Side-chain swaps in a nanobody designed against an Smr domain-containing protein

The target is an Smr domain-containing protein from the FCB group: MLRTIDIAHAGQTSSEAIILLEVAISKAKEEGVVAVKIIHGLGSGSIAEKVRSWAQEQKGRFKAVIPGEDYNAFNKDAVNMRSEISNKQDRDFNSRNPGVTIFWL

The starting nanobody, numbered sequentially along its chain: QVQLQESGGGLVQAGGSLRLSCAGSGRISDDYLMAWFRQAPGKEREFVSSIYWSDGRTVYRDSVKGRFTIARDNAANAVYLQMNSLKPEDTAVYYCAAIDLDKYRLYWGQGTQVTVSS

Backbone model:
Amino acid sequence: MLRTIDIAHAGQTSSEAIILLEVAISKAKEEGVVAVKIIHGLGSGSIAEKVRSWAQEQKGRFKAVIPGEDYNAFNKDAVNMRSEISNKQDRDFNSRNPGVTIFWL
Amino acid sequence: QVQLQESGGGLVQAGGSLRLSCAGSGRISDDYLMAWFRQAPGKEREFVSSIYWSDGRTVYRDSVKGRFTIARDNAANAVYLQMNSLKPEDTAVYYCAAIDLDKYRLYWGQGTQVTVSS
């Protein structure tokens, strides 16, 4: 299962978005979710910068962190992650969408 | 829409105890995670503890495990934080938070000051 969560909705500050991100990932792990797609908006936004920086601080917590712009058939982490997902329909795959980051749990 | 009000803060000597309360107004449903955060001067707001509204599962920051206990009372629409063995490092403004796990929205209380003197 790939769960999609929008943390950029309704004008959260970047600090609030990180709280929601932590909660969303913790909940997904407890429920046995394979991966989480976080919608954070374009890389010029402060939420996007905070999410990507936060992800780099999470040493060993994830099997992989896949930026939306690298979410394609040439990324072996993306291909391997998708092999664990029964429904492979995902419009962001091969779309180079910098507004998302995918966390393979 | 949820509104939150903390109470129970104050001045206490190291080793002492305080019990914080968070009164909710508005609907808190089974999709909520209730939490305490704290913010010391010059620092970012940090997670202290959380409790699932539905089933009462809890999480604690490592530095407070064994000293702090979070509880909820669904009927009273309230969350509590029992703080024992307080240290000067626990000095902060403590904030109650309601986190809507369905819509991923965050509501804050106004905060209550906790000061632990040595």
């Amino acid at each position: 299962m790939l769960r999609t969560i929008d943390i950029a909705h309704a004008g959260q500050t970047s600090s609030e978005a990180i709280i929601l991100l932590e909660v969303a990932i913790s909940k997904a792990k407890e429920e046995g979710v394979v991966a989480v797609k976080i919608i954070h908006g374009l890389g010029s936004g402060s939420i996007a910068e905070k999410v990507r920086s936060w992800a780099q601080e999470q040493k060993g917590r994830f099997k992989a962190v896949i930026p939306g712009e690298d979410y394609n058939a040439f990324n072996k982490d993306a291909v391997n992650m998708r092999s664990e997902i029964s429904n492979k329909q995902d419009r962001d795959f091969n779309s180079r969408n910098p507004g998302v980051t995918i966390f393979w749990l | 829409q949820v509104q939150l009000q903390e109470s129970g803060g104050g001045l206490v000597q190291a080793g002492g105890s305080l019990r914080l309360s968070c009164a909710g107004s508005g609907r808190i449903s089974d999709d909520y995670l209730m939490a305490w955060f704290r913010q010391a001067p010059g620092k970012e707001r940090e997670f202290v503890s959380s409790i699932y509204w539905s089933d009462g599962r809890t999480v604690y920051r490592d530095s407070v495990k064994g000293r702090f206990t979070i509880a909820r009372d669904n009927a009273a629409n309230a969350v509590y934080l029992q703080m024992n063995s307080l240290k000067p490092e626990d000095t902060a403004v403590y904030y109650c938070a309601a986190i809507d796990l369905d819509k991923y929205r965050l509501y804050w209380g106004q905060g209550t000051q906790v000061t632990v003197s040595s």

No binder here has been made or assayed, and all structures and binding effects are predictions.

L101M is predicted to weaken binding to the target sharply. In the starting design, the first incumbent, Leu101 of the binder's CDR3 loop rests against the target's Lys27. Methionine is also hydrophobic, though longer and more flexible, yet the variant cannot be placed reliably on the target. The contacts do not explain so large a loss.

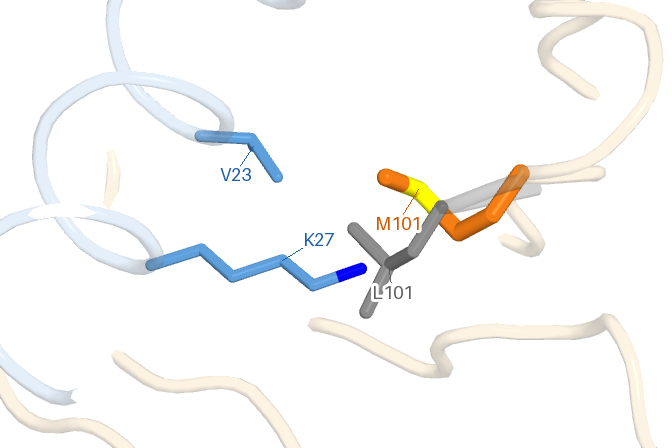
L101M beside target Val23 and Lys27, with the old side chain gray, the new one orange and target residues blue. Dashes in these pictures mark polar contacts in a single prediction; the text follows the consensus of the predictions, so the two can differ.

For I99Q, the prediction is a major setback. Ile99, in CDR3, lies against Val23 on a target helix, and with glutamine no dependable binding arrangement emerges. A polar amide is probably a poor partner for this nonpolar surface.

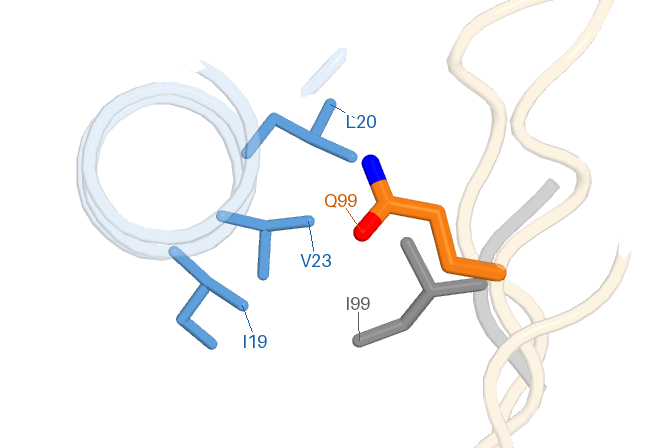
I99Q, overlaid on the earlier design's pose, near target Ile19, Leu20 and Val23.

The R105S variant's modelled grip on the target is tighter than before. Arg105 in CDR3 only grazes target Leu20, and serine brushes both Leu20 and His9. The clearer change is nearby, where the binder's Lys103 gains a backbone hydrogen bond to target His9. Removing a long, charged side chain may let the loop settle more favorably. This design becomes the incumbent.

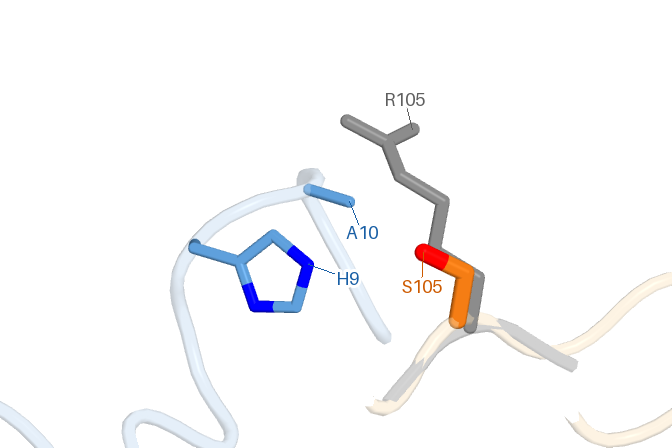
R105S near target His9 and Ala10.

With L101M, now added to the Ser105 design, predicted affinity falls steeply. Leu101 still meets target Lys27 in the incumbent, whereas the methionine variant again lacks a trustworthy pose. Ser105 does not rescue the swap.

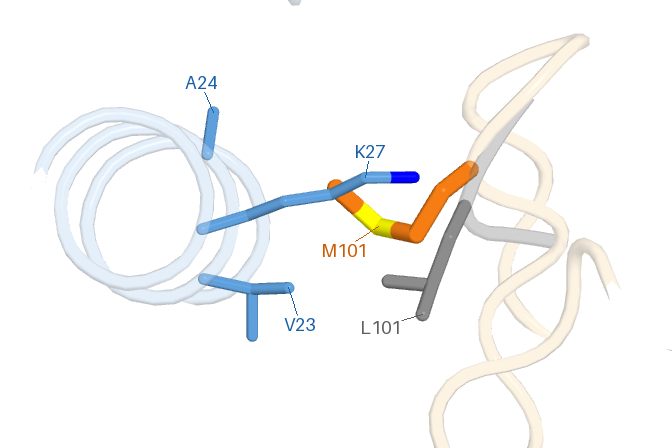
L101M beside target Val23, Ala24 and Lys27.

In a word, the prediction for R57S+K103R is worse. Arg57, in CDR2, forms a salt bridge with target Glu30, while the short, uncharged serine makes no lasting contact. Arginine at binder position 103 keeps the backbone hydrogen bond to His9. The missing charge pair is the likelier cause, although the swaps are not tested separately.

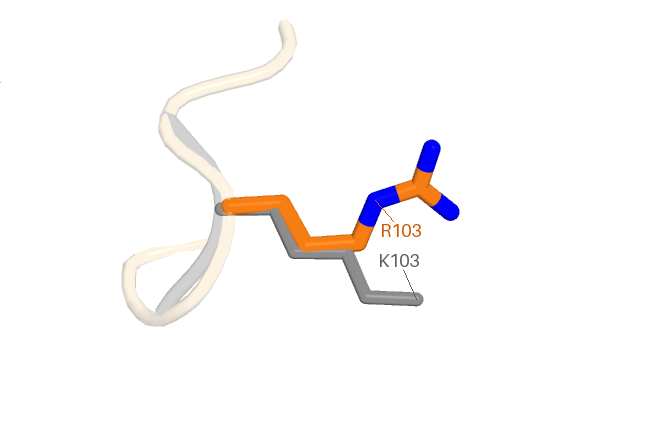
K103R, with no target residue close enough to be drawn.

L33Y greatly weakens predicted binding. Leu33, in CDR1, sits against target Val23, and the tyrosine variant finds no convincing fit. A rigid ring tipped with a hydroxyl may be too large for the space that leucine fills.

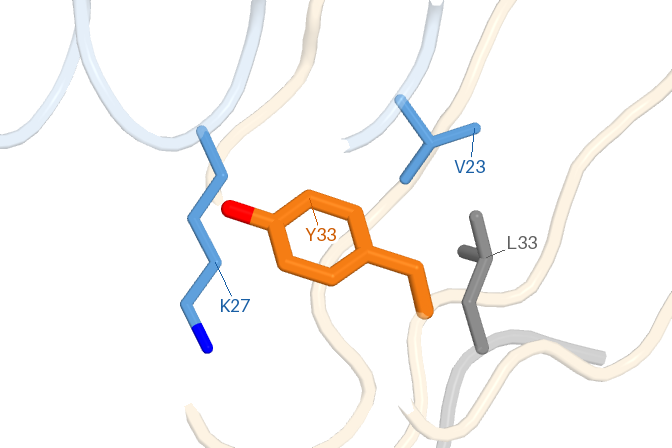
L33Y near target Val23 and Lys27.

The computed result for R57Y+L106H is a severe setback. The pair removes the arginine that bridges to target Glu30 and puts a polar ring in place of CDR3's Leu106, which lies against target Glu16 and Ile19. No reliable complex is predicted, and either swap could be responsible.

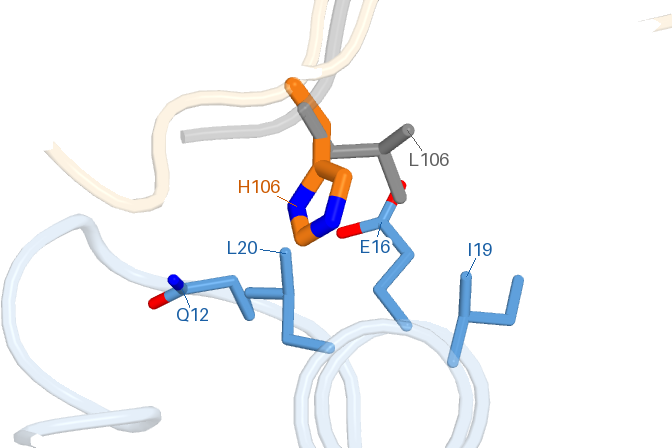
L106H, overlaid on the earlier design's pose, near target Gln12, Glu16, Ile19 and Leu20.

The R57L+Y104P variant's predicted grip is far looser than the incumbent's, and its position on the target is uncertain. Leucine cannot replace the salt bridge to Glu30. In CDR3, Tyr104 contacts Ile5 on a target strand and Ala24 on the helix, and proline both removes that aromatic surface and constrains the backbone. The two effects cannot be separated.

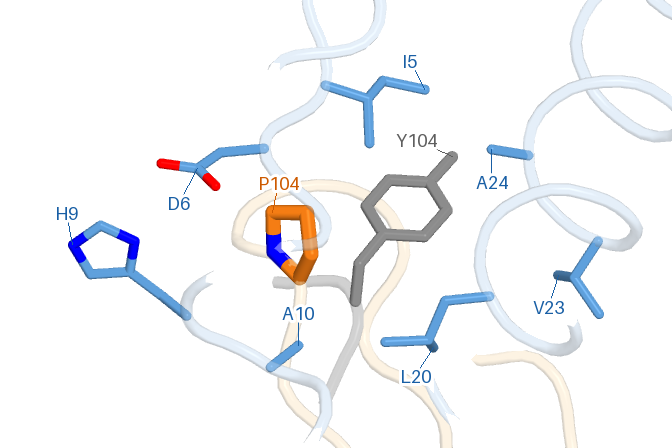
Y104P among target Ile5, Asp6, His9, Ala10, Leu20, Val23 and Ala24.

With Y104W, predicted affinity rises. Tryptophan keeps tyrosine's contacts with target Ile5 and Ala24, extends them to Leu20 and Val23, and adds a backbone hydrogen bond to Gln12. The larger ring system appears to cover this hydrophobic patch more fully, outweighing the loss of close contact between binder Ile99 and Val23. The new incumbent carries R105S+Y104W.

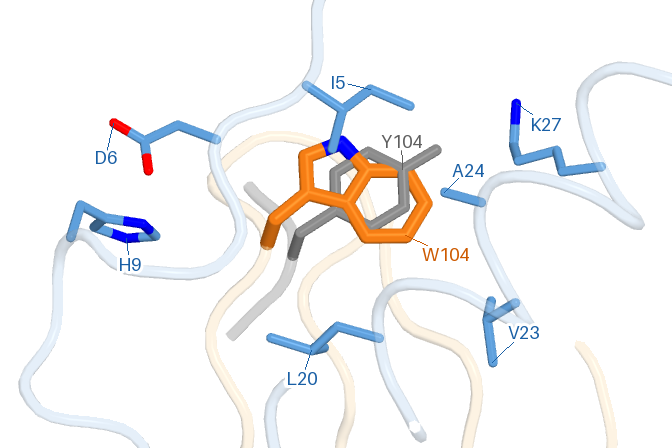
Y104W among target Ile5, Asp6, His9, Leu20, Val23, Ala24 and Lys27.

Put briefly, W104K is predicted to be much worse. Lysine replaces the broad ring that spans four nonpolar target residues with a thin, charged chain, and no credible pose remains. Lost packing and the cost of burying a charge are both plausible causes.

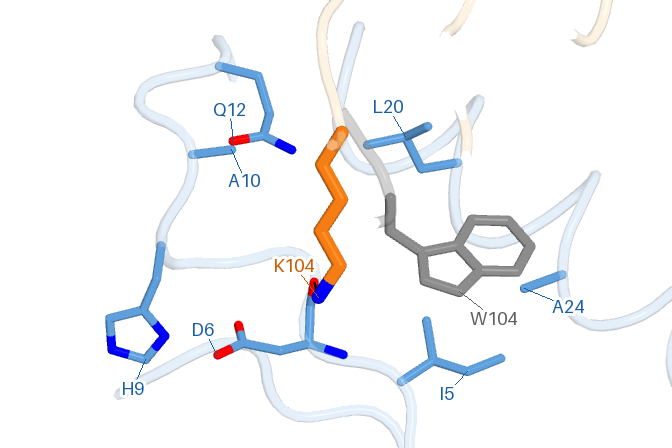
W104K among target Ile5, Asp6, His9, Ala10, Gln12, Leu20 and Ala24.

L101M, made on the Trp104 design, leaves predicted binding essentially unchanged. Methionine keeps leucine's contact with target Lys27 and also reaches Val23, and binder Ile99 regains its own contact with Val23. Trp104 may anchor the loop well enough to tolerate a swap that was costly beside tyrosine. The extra contacts bring no clear gain, and the incumbent keeps Leu101.

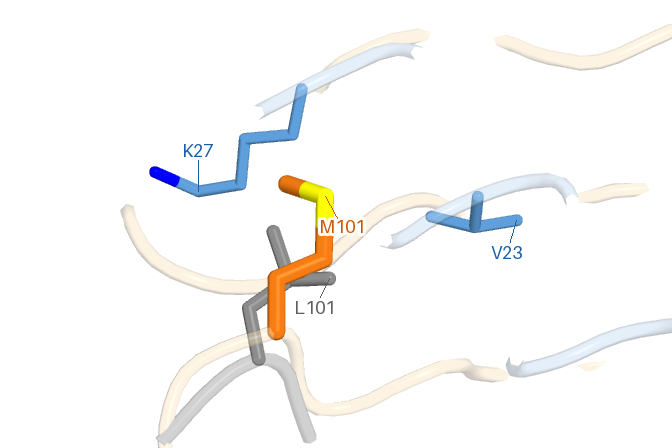
L101M next to target Val23 and Lys27.

For L106K, the forecast is a large setback. Leu106 lies against target Glu16 and Ile19. Lysine could in principle pair with the glutamate, but the variant has no well-defined placement. The site seems to need nonpolar contact with Ile19 more than a complementary charge.

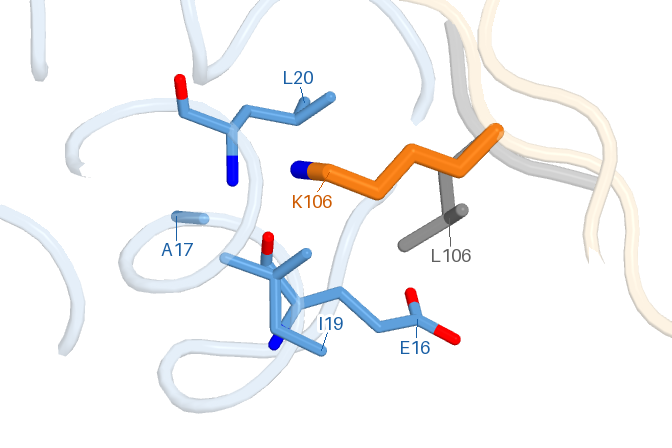
L106K, overlaid on the earlier design's pose, near target Glu16, Ala17, Ile19 and Leu20.

The Y52F+I99S variant's expected grip is much looser, with no dependable model of the complex. In the incumbent, CDR2's Tyr52 only skims target Glu30, and Ile99 makes light contact with Ile19, Leu20 and Val23. A polar residue at 99 is the stronger suspect, given the result with glutamine, but losing the tyrosine hydroxyl may also matter.

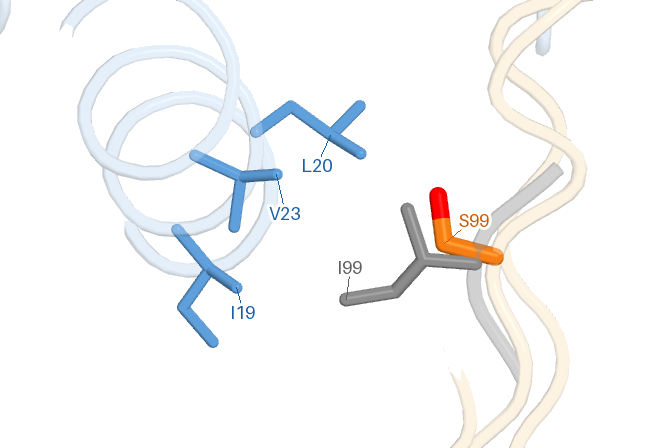
I99S, overlaid on the earlier design's pose, near target Ile19, Leu20 and Val23.

With L106I, computed affinity stays about where it was. Isoleucine preserves the contacts with target Glu16 and Ile19 and adds Leu20. Its similar size and hydrophobicity probably make it interchangeable with leucine here, and the incumbent stands.

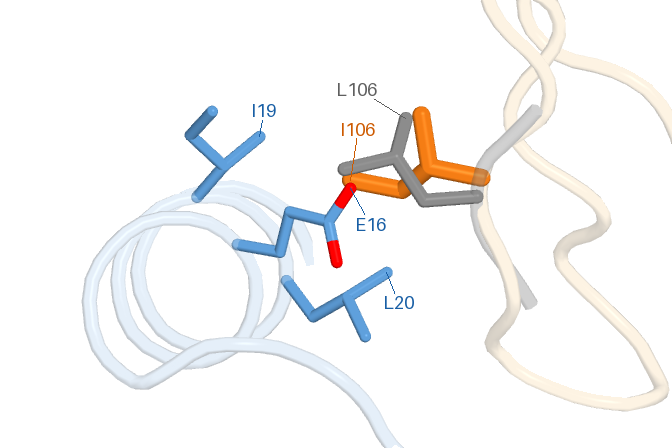
L106I beside target Glu16, Ile19 and Leu20.

In short, the prediction for W104N is far worse. Asparagine is small and polar, and the variant cannot be positioned with confidence. As with lysine, the likely problem is that it cannot cover target Ile5, Leu20, Val23 and Ala24 as tryptophan does.

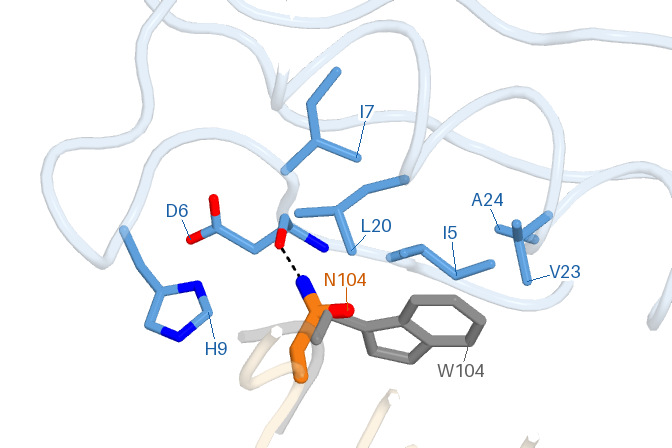
W104N among target Ile5, Asp6, Ile7, His9, Leu20, Val23 and Ala24.

L101M+S105V is predicted to strengthen binding. Met101 again contacts target Val23 as well as Lys27, and binder Ile99 returns to Val23. Val105, like the serine it replaces, only brushes target His9, Ala10 and Leu20. Because L101M alone is neutral on this background, the gain points to valine or to the combination. Its contacts offer no explanation, though a β-branched residue might steady the loop. Both swaps are kept.

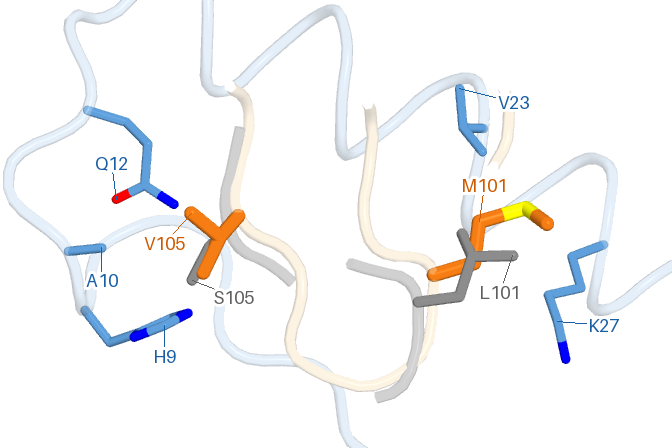
L101M+S105V with target His9, Ala10, Gln12, Val23 and Lys27.

This last incumbent is the best design overall. It differs from the start by L101M+Y104W+R105V, has a confidently modelled interface and is predicted to bind far better.

Its sequence is: QVQLQESGGGLVQAGGSLRLSCAGSGRISDDYLMAWFRQAPGKEREFVSSIYWSDGRTVYRDSVKGRFTIARDNAANAVYLQMNSLKPEDTAVYYCAAIDMDKWVLYWGQGTQVTVSS

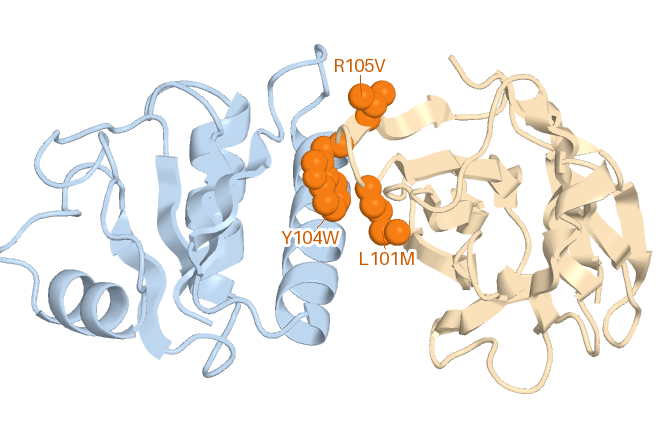
The final complex, with the target pale blue, the binder pale orange and the side chains that differ from the start as orange spheres.

The predictions favor a binder that covers the target's helical face at Ile19, Leu20, Val23 and Ala24, together with nearby Ile5, with hydrophobic side chains. Binder position 104 does best with a large aromatic, and tryptophan there also reaches target Lys27 in the final design. Positions 33, 99 and 106 favor aliphatic residues, with leucine and isoleucine about equal at 106. Position 101 takes leucine, or methionine once Trp104 is present, while 105 prefers a small uncharged residue to arginine.

Polar contacts complete the interface. Binder Arg57 pairs with target Glu30, and every design lacking it fares worse, though always alongside a second swap. Binder residues 103 and 104 make backbone hydrogen bonds to target His9 and Gln12. Framework residues Phe37 and Trp108, never varied, rest on target Ile19, and Trp108 also hydrogen-bonds to Glu16. The predictions argue against polar or charged replacements at 99 and 106, lysine or asparagine at 104, tyrosine at 33 and, less certainly, proline at 104.